# Design review: a minibinder for TcrA

The target is the transcriptional regulatory protein TcrA from Planctomycetota, possibly a single domain of it.

Target sequence: MEESLSFKILIVEDQRALRMVMSRLLTKLGHQVEAVESGPAAIAALDQFCPEVIFSDISMPEMNGYELVRLLRQREELTGTYFVAMTGMGKQSDDDSVRDSRFDEHLVKPVDVERLQQLFEQLSRR

Starting binder: MKSEKEELSERFERLMPKFAKKYPGFAEELRELFERAYFKNVTWILELIIDVMEDLTENPDDFDAEDLEQVYEVLDDMLKRAKPSEARR

Here is the predicted structure of the unmutated complex.
């Protein structure tokens, strides 16, 4: 039996502090984590890292999370990748993000550990 | 026989001298967070604070005051939202 909860994860988050904390948290949960500061950096990282799960901030300068996921969905190697939007507190918009459905799930920052574990449990069953 | 959080507290104290040398002002803030997590019995945050402390200590690129304030705010918000780990597995 192999461990069922270790995923290759890419974090796209422009806030250095949150990027560091999230990366350490997900690594402590047993995952292989790469973290980048922007959409363009995320695209570049895909040359050397094929994530199974992508956590992306929505509100980023230059390229927001909606633009990023639209581009990444075009990549064949990411067809099975699970896309999670990370939104700020009090910004759980229930209209625009649902309309596009480009993200598989939306989570409020900072992300609850129990919710993360539930997510990875769910993904392990696939 | 030591509890898990007592072991984590001992590890925190072993790391603190080197950390405080690098970030003396922030070291007091990080200790405050650790003590609150200890009192609230939130073991996973204790572990996270220790990991962050190690990362900050060993990172060749120093965090400035604004970055450190954001580290505090993220950890503080996580701690305020967290449920105690008391009898849970």
């Amino acid at each position: 039996m192999e461990e069922s909860l270790s995923f290759k994860i890419l974090i796209v988050e422009d806030q250095r502090a949150l990027r560091m904390v999230m990366s350490r948290l997900l690594t402590k949960l047993g995952h292989q984590v790469e973290a980048v500061e922007s959409g363009p950096a995320a695209i570049a990282a895909l040359d050397q890292f094929c994530p199974e799960v992508i956590f992306s901030d929505i509100s980023m300068p230059e390229m927001n999370g909606y633009e990023l996921v639209r581009l990444l969905r075009q990549r064949e190697e990411l067809t099975g990748t699970y896309f999670v939007a990370m939104t700020g507190m009090g910004k759980q918009s229930d209209d625009d993000s649902v309309r596009d459905s480009r993200f598989d799930e939306h989570l409020v920052k900072p992300v609850d550990v129990e919710r993360l574990q539930q997510l990875f449990e769910q993904l392990s069953r696939r | 026989m030591k509890s898990e959080k007592e072991e984590l507290s001992e590890r925190f104290e072993r790391l603190m001298p080197k950390f405080a040398k690098k970030y003396p002002g922030f070291a007091e803030e990080l200790r405050e967070l650790f003590e609150r997590a200890y009192f609230k019995n939130v073991t996973w945050i204790l572990e996270l604070i220790i990991d962050v402390m190690e990362d900050l200590t060993e990172n060749p690129d120093d965090f400035d005051a604004e970055d450190l304030e954001q580290v505090y705010e993220v950890l503080d918000d996580m701690l305020k939202r967290a449920k105690p780990s008391e009898a849970r597995r």

All structures and binding effects here are model predictions, not experimental findings.

## Helix 3 and its neighbors

Step 1 is E47D+L48M+M78A. On the binder's helix 3, E47 forms a salt bridge with target K28 and L48 rests against target R24 and L25, while M78 on helix 4 lies against target V21. Against the parent (the best design so far, here the starting binder), the variant is predicted to tie on affinity, and the parent stays. D47 keeps the bridge, M48 extends its reach to target K28, and A78 gives up V21 and only grazes target V113. The swaps may each be harmless, or may offset one another.

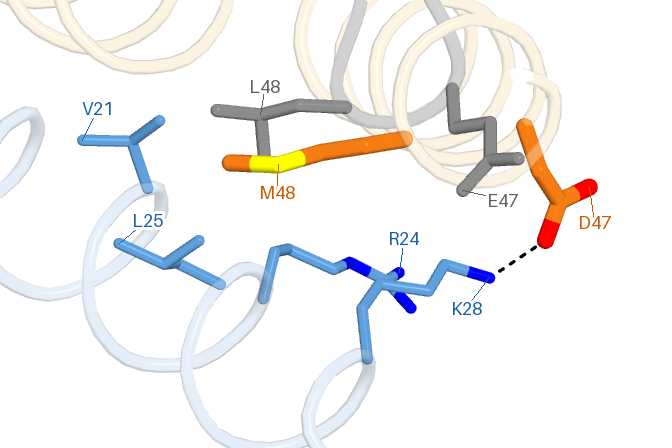
L48M and E47D near target V21, R24, L25 and K28, with old side chains in gray, new ones in orange and target residues in blue. Throughout, dashed lines are the polar contacts of just the one model drawn; the text goes by what most predictions agree on, which may be fewer bonds.

Step 2, D55S, changes a helix 3 aspartate that lies against target M20 and pairs with target R24. The swap has no clear effect on predicted binding and is not kept. Serine only brushes M20 and R24, and binder E47 also loses its bridge to target K28. These salt bridges seem to be worth little, perhaps because water solvates the charges about as well as a partner does.

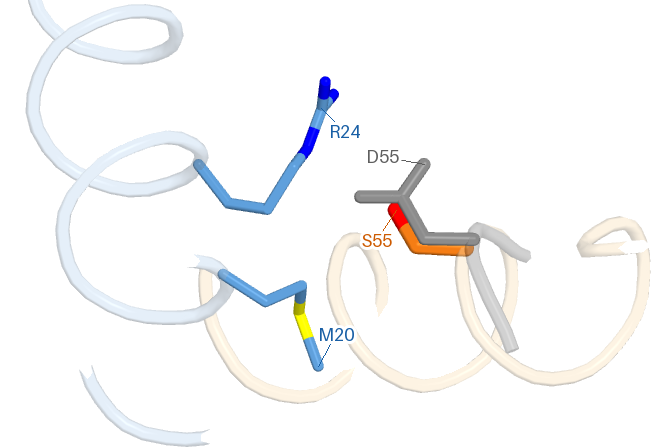
D55S beside target M20 and R24.

## Helix 4 and the loop before it

Step 3 is D61N+V71G+M78L. The backbone of binder loop residue D61 hydrogen-bonds to target R16, and on helix 4, V71 covers target A17 and M78 meets target V21. With these swaps, the binder is predicted to hold the target less firmly, so they are dropped. N61 keeps the hydrogen bond, but G71 hardly reaches A17, and L78 only skims target V21 and V111. Although binder L75 moves onto V21, thinner nonpolar packing is a plausible cause, and glycine may also loosen the helix.

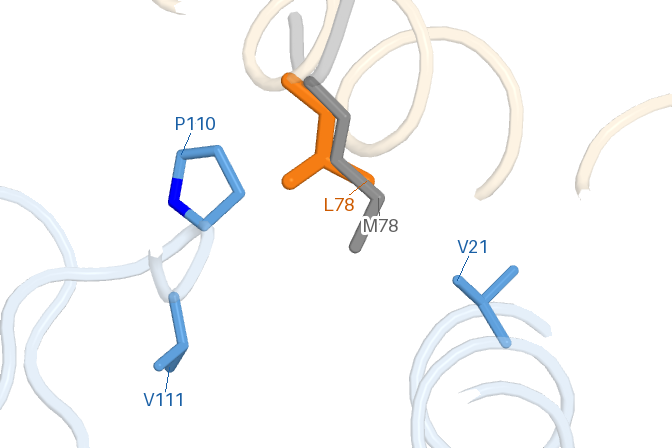
M78L near target V21, P110 and V111.

Step 4, D67Q, replaces a helix 4 aspartate that forms a salt bridge with target R16. The variant is predicted to beat the parent on affinity and becomes the new parent. Q67 has only glancing contact with target R16 and A17, so the contacts do not explain the gain. One possibility is that this acid-rich stretch of the binder benefits from shedding a negative charge.

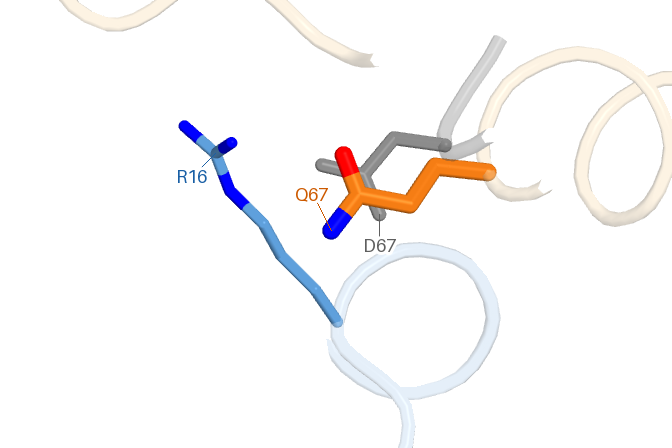
D67Q beside target R16.

## The contacts around target M20 and R24

Step 5 is D51I+L56V+Q70N. On binder helix 3, D51 lies along target R24 and bridges to K28, and L56 touches target M20; on helix 4, Q70 grazes target Q15 and A17. The combination is computed to be unfavorable for binding and is discarded. I51 still meets R24 but cannot form a salt bridge, V56 falls short of the target, and N70 only brushes A17. Binder D61 and F63 also let go of target R16. The losses are too widespread to pin on one swap.

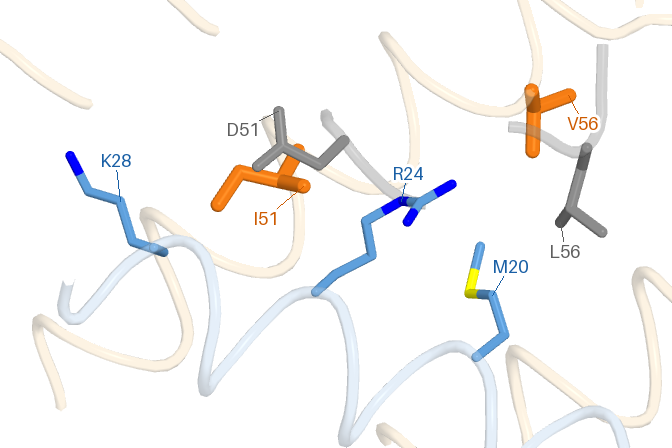
D51I and L56V near target M20, R24 and K28.

Step 6, L48Q, changes the binder leucine that sits against target R24 and L25. With L48Q, the modelled grip on the target is weaker, and leucine stays. Glutamine hydrogen-bonds to the backbone of target V21 and still touches L25, but it leaves R24, and the bridge from binder E47 to target K28 disappears. The new hydrogen bond probably does not repay the cost of placing an amide among nonpolar groups.

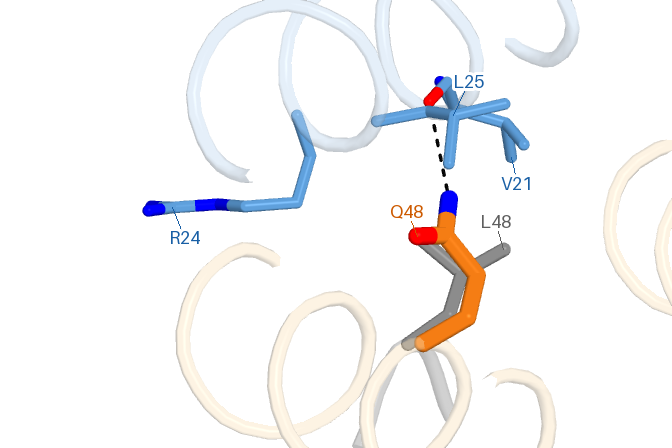
L48Q among target V21, R24 and L25.

Step 7, F63L, changes the binder loop phenylalanine that lies against target R16 and M20. Against the parent, the variant loses heavily on predicted affinity and is set aside. L63 merely grazes target A17, and the backbone of binder D62 loses a hydrogen bond to R16. A broad aromatic ring suits both arginine and methionine, and leucine is likely too small to span them and hold the loop in place.

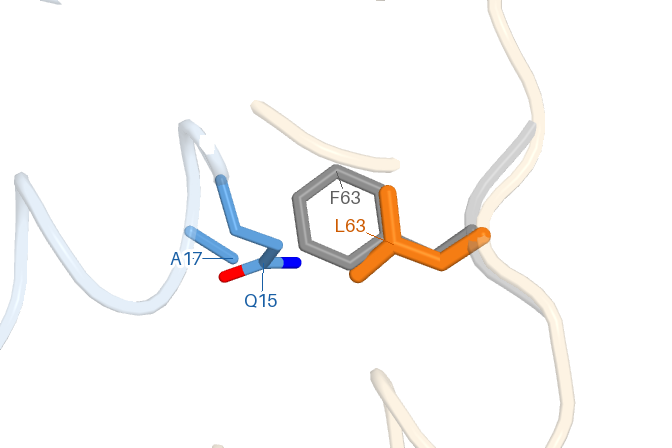
F63L near target Q15 and A17, with the old binder laid onto the new pose.

Step 8, L48V, returns to the binder leucine on target R24 and L25. The predicted effect on binding is unfavorable, and the parent stands. V48 touches target R24 and K28 but misses L25, while binder L75 settles against target V21. Taken with L48Q, this suggests that being nonpolar is not enough: the side chain also needs the reach to meet L25.

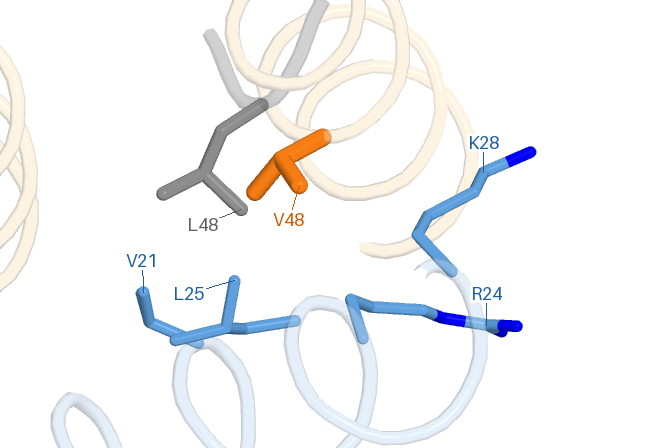
L48V among target V21, R24, L25 and K28.

## The binder's loops and the rim of the interface

Step 9, D62L, alters a binder loop residue whose backbone hydrogen-bonds to target R16. With D62L, the binder is expected to hold the target just as firmly, and the swap is not adopted at this step. L62 makes the same bond, and binder V74 picks up target P110. A contact made through the main chain can plausibly tolerate a very different side chain.

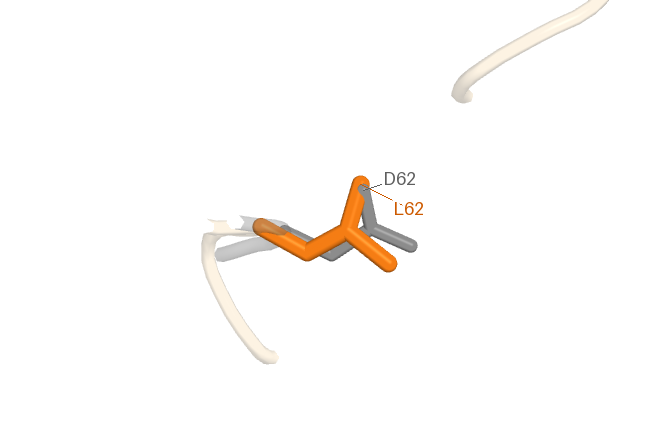
D62L, with no target residue close enough to be drawn.

Step 10 is N41S+F63Y+Q67D+Q70K. Binder loop residue N41 has no lasting contact with the target, F63 lies on target R16 and M20, Q67 grazes R16 and A17, and Q70 grazes Q15 and A17. The variant is predicted to lose to the parent on affinity and is dropped. S41 stays clear, Y63 keeps the ring's contacts, D67 restores the salt bridge to R16, and K70 rests on A17. Binder D61 loses its backbone bond to R16. Undoing step 4 could account for the loss, so this says little against tyrosine at 63.

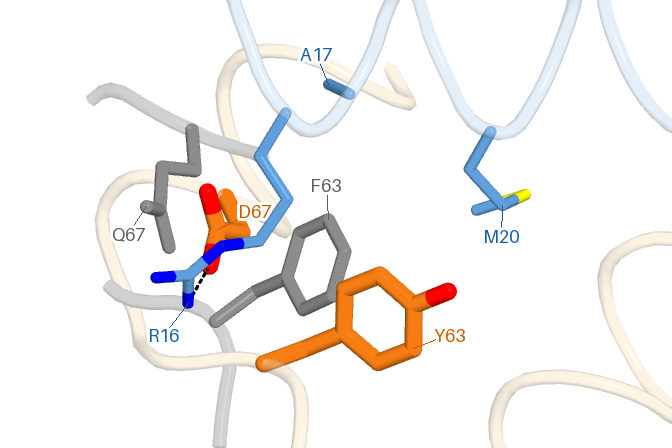
F63Y and Q67D near target R16, A17 and M20.

Step 11, K83E, reverses the charge of a binder lysine in the loop after helix 4, which just brushes target E114. Predicted binding is essentially unchanged, so lysine stays. E83 makes no lasting contact with the target, and binder L48 adds a contact with target V21. The position is probably too peripheral for its charge to matter.

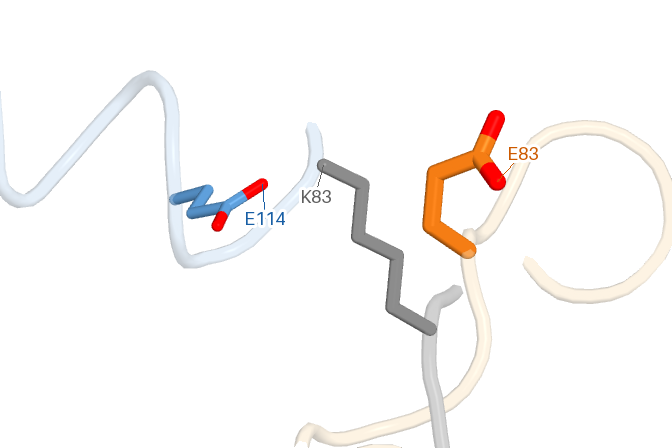
K83E near target E114.

Step 12 is D61A+Q67H+K83R. Binder D61 bonds to target R16 through its backbone, Q67 lightly touches target R16 and A17, and K83 lightly touches target E114. With these swaps, the binder is predicted to hold the target far less firmly, and none is kept. A61 loses the hydrogen bond, H67 remains a glancing contact, R83 is off the target, and binder L75 gains target V21. Alanine has the same backbone groups as aspartate, so the lost bond may signal a change in loop shape. The contacts alone do not explain so large a drop.

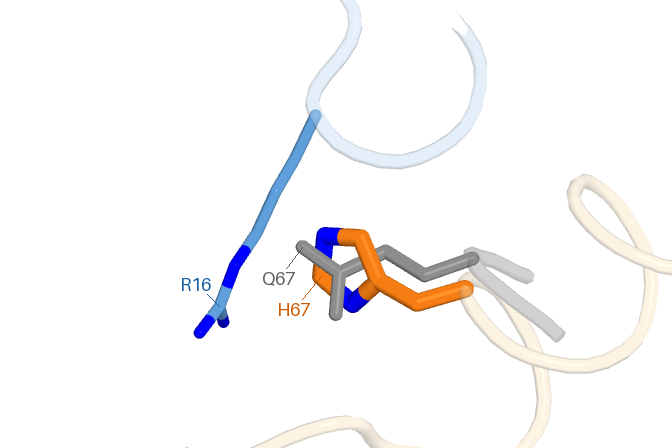
Q67H beside target R16.

## The face formed by helices 3 and 4

Step 13 is L48F+V52I+Q67M+Q70Y. On binder helix 3, L48 meets target R24 and L25, and V52 meets target M20. On helix 4, Q67 skims target R16 and A17, and Q70 skims Q15 and A17. The variant falls far behind the parent in predicted affinity and is discarded. F48 and I52 keep the old partners, M67 lands on A17, Y70 covers A17 and L18, and binder R81 gains a salt bridge to target D112. However, binder V71, V74 and M78 come away from target A17, L18 and V21, respectively. The added bulk may prop helix 4 off the surface.

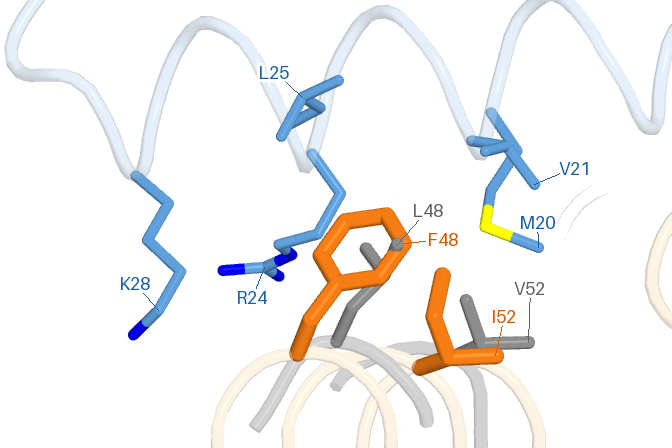
L48F and V52I near target M20, V21, R24, L25 and K28.

Step 14, Q70H, changes only the binder glutamine that skims target Q15 and A17. The swap is computed to be neutral for binding, and the parent is retained. Histidine sits more closely against Q15, but a contact with this polar loop residue apparently adds little.

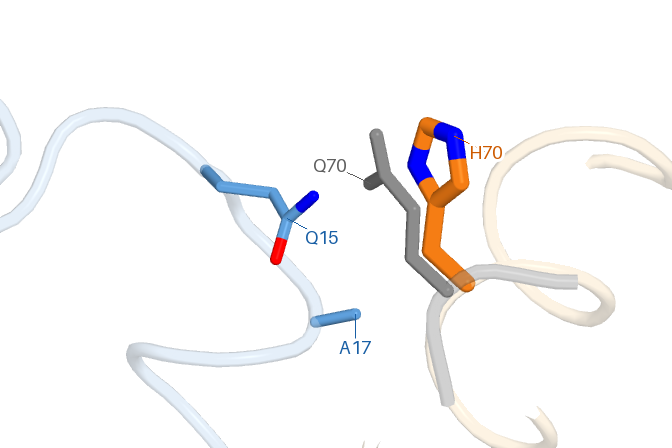
Q70H beside target Q15 and A17.

Step 15 is L48S+L56Q+D61Y+L75Y. Binder L48 lies on target R24 and L25, L56 on target M20, the D61 backbone bonds to target R16, and L75 on helix 4 grazes target V21. With this set, the predicted hold on the target is far weaker, and the parent stays. The variant cannot be placed on the target with any confidence, so its contacts are unknown. Making interface leucines polar and fitting in tyrosines could disturb either the interface or the binder's own fold.

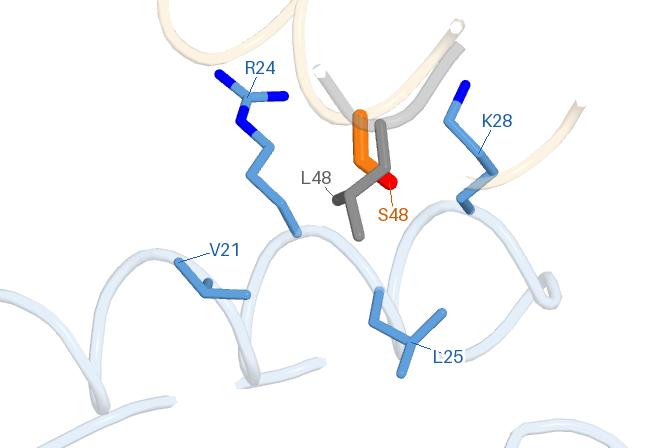
L48S near target V21, R24, L25 and K28, with the variant laid onto the earlier design's pose.

Step 16 is D55Y+D62L+V74I+A82S. Binder D55 pairs with target R24, the D62 backbone bonds to target R16, V74 on helix 4 touches target L18 and V21, and loop residue A82 has no lasting contact. Against the parent, the variant wins on predicted affinity, and all four swaps carry forward. Y55 lies across target M20 and R24, and I74 adds target A17 to its partners. L62 keeps the backbone bond, and S82 stays off the target. Binder D51 moves its salt bridge from K28 to R24, E47 loses its bridge to K28, and L56 leaves M20. Since D62L alone was neutral, fuller packing by Y55 and I74 is the likeliest explanation, though neither is tested alone.

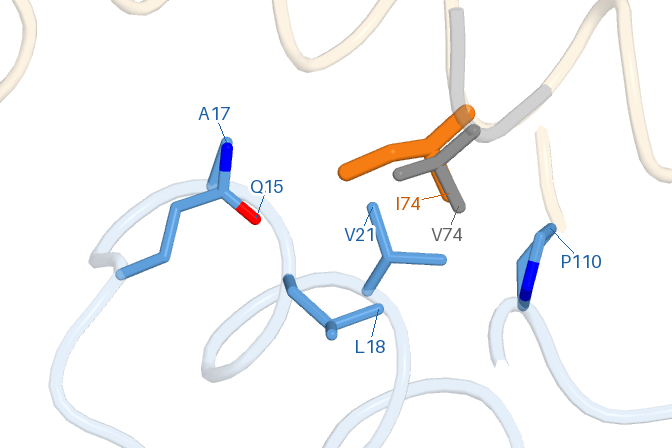
V74I near target Q15, A17, L18, V21 and P110.

## The arginines and the target's P110 loop

Step 17 is D51E+F63L+Q67A. Binder D51 lies against target R24 and K28 and bridges to R24, F63 covers target R16 and M20, and Q67 brushes R16 and A17. The combination is unfavorable for predicted binding and is not kept. The binder takes a different pose: E51 retains only the salt bridge, L63 grazes target Q15 and A17, and A67 grazes Q15 and L18. Given step 7, the missing ring at 63 is the leading suspect.

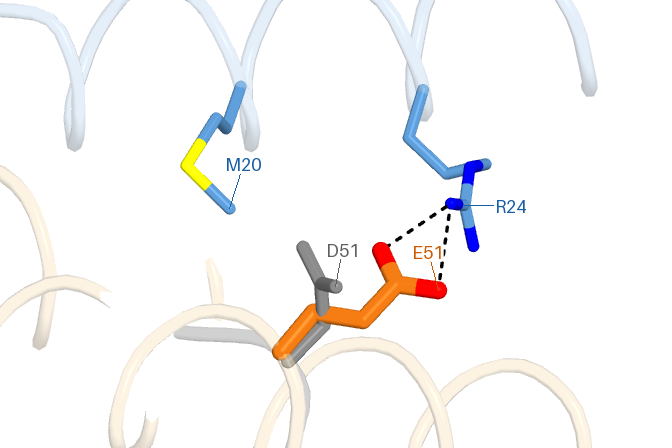
D51E near target M20 and R24, with the old binder laid onto the new pose.

Step 18 is I45M+D77S+R81K. Binder I45 on helix 3 has no lasting contact with the target. On helix 4, D77 rests on target P110, and R81 hydrogen-bonds to that proline's backbone. With these swaps, the binder is predicted to hold the target more firmly, and all three are kept. M45 stays off the target, S77 still meets P110, and K81 keeps the hydrogen bond while also lying against target D112. Binder L75 closes onto target V21. Removing an acid near D112 and seating helix 4 more snugly may both help, but no swap can be credited alone.

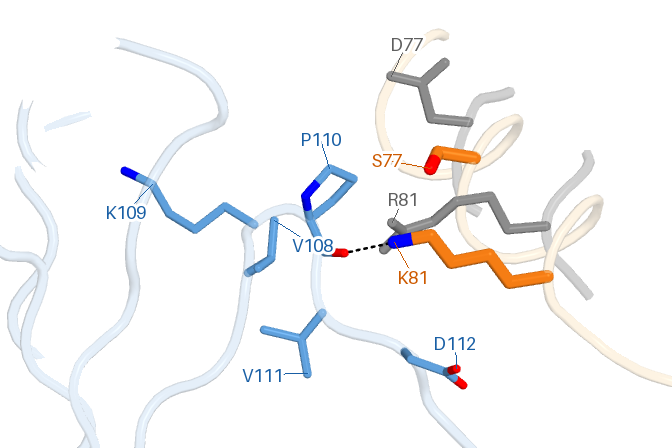
R81K and D77S beside target V108, K109, P110, V111 and D112.

## The resulting design

The best design overall is the step 18 variant, I45M+D55Y+D62L+D67Q+V74I+D77S+R81K+A82S relative to the start. It is predicted to bind far better than the starting binder, and its interface is modelled with confidence.

Final binder: MKSEKEELSERFERLMPKFAKKYPGFAEELRELFERAYFKNVTWMLELIIDVMEYLTENPDLFDAEQLEQVYEILDSMLKKSKPSEARR

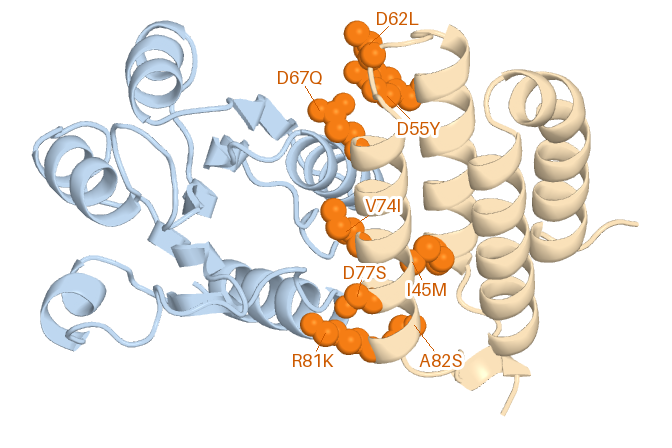
The whole final complex, with the target in pale blue, the binder in pale orange and the side chains that differ from the start as orange spheres.

## What TcrA wants from a binder

The predictions favor close nonpolar coverage of the target helix running from R16 to K28. The clearest preferences are an aromatic ring at binder position 63, spanning target R16 and M20, and a nonpolar side chain with leucine's reach at 48, against target R24 and L25. Methionine at 48 appears tolerated. Binder V71, I74, L75 and M78 cover target A17, L18 and V21, while V52 and Y55 meet target M20. Binder W44, on target L25 and V113, is present throughout but never tested.

Around this core, the favored design keeps a backbone hydrogen bond from binder position 62 to target R16, a salt bridge from binder D51 to target R24, and binder S77 and K81 against the target's P110 loop. Glutamine is predicted to serve better than aspartate at binder position 67, so a target arginine does not automatically call for an acid opposite it. The side chains at binder positions 62 and 83 appear forgiving.

The predictions argue against leucine at binder position 63 and against a short or polar residue at 48. With less certainty, since the swaps come in groups, they also disfavor thinning the packing at 71 and 78, disturbing the loop around 61, and enlarging several interface residues so much that helix 4 lifts off the target.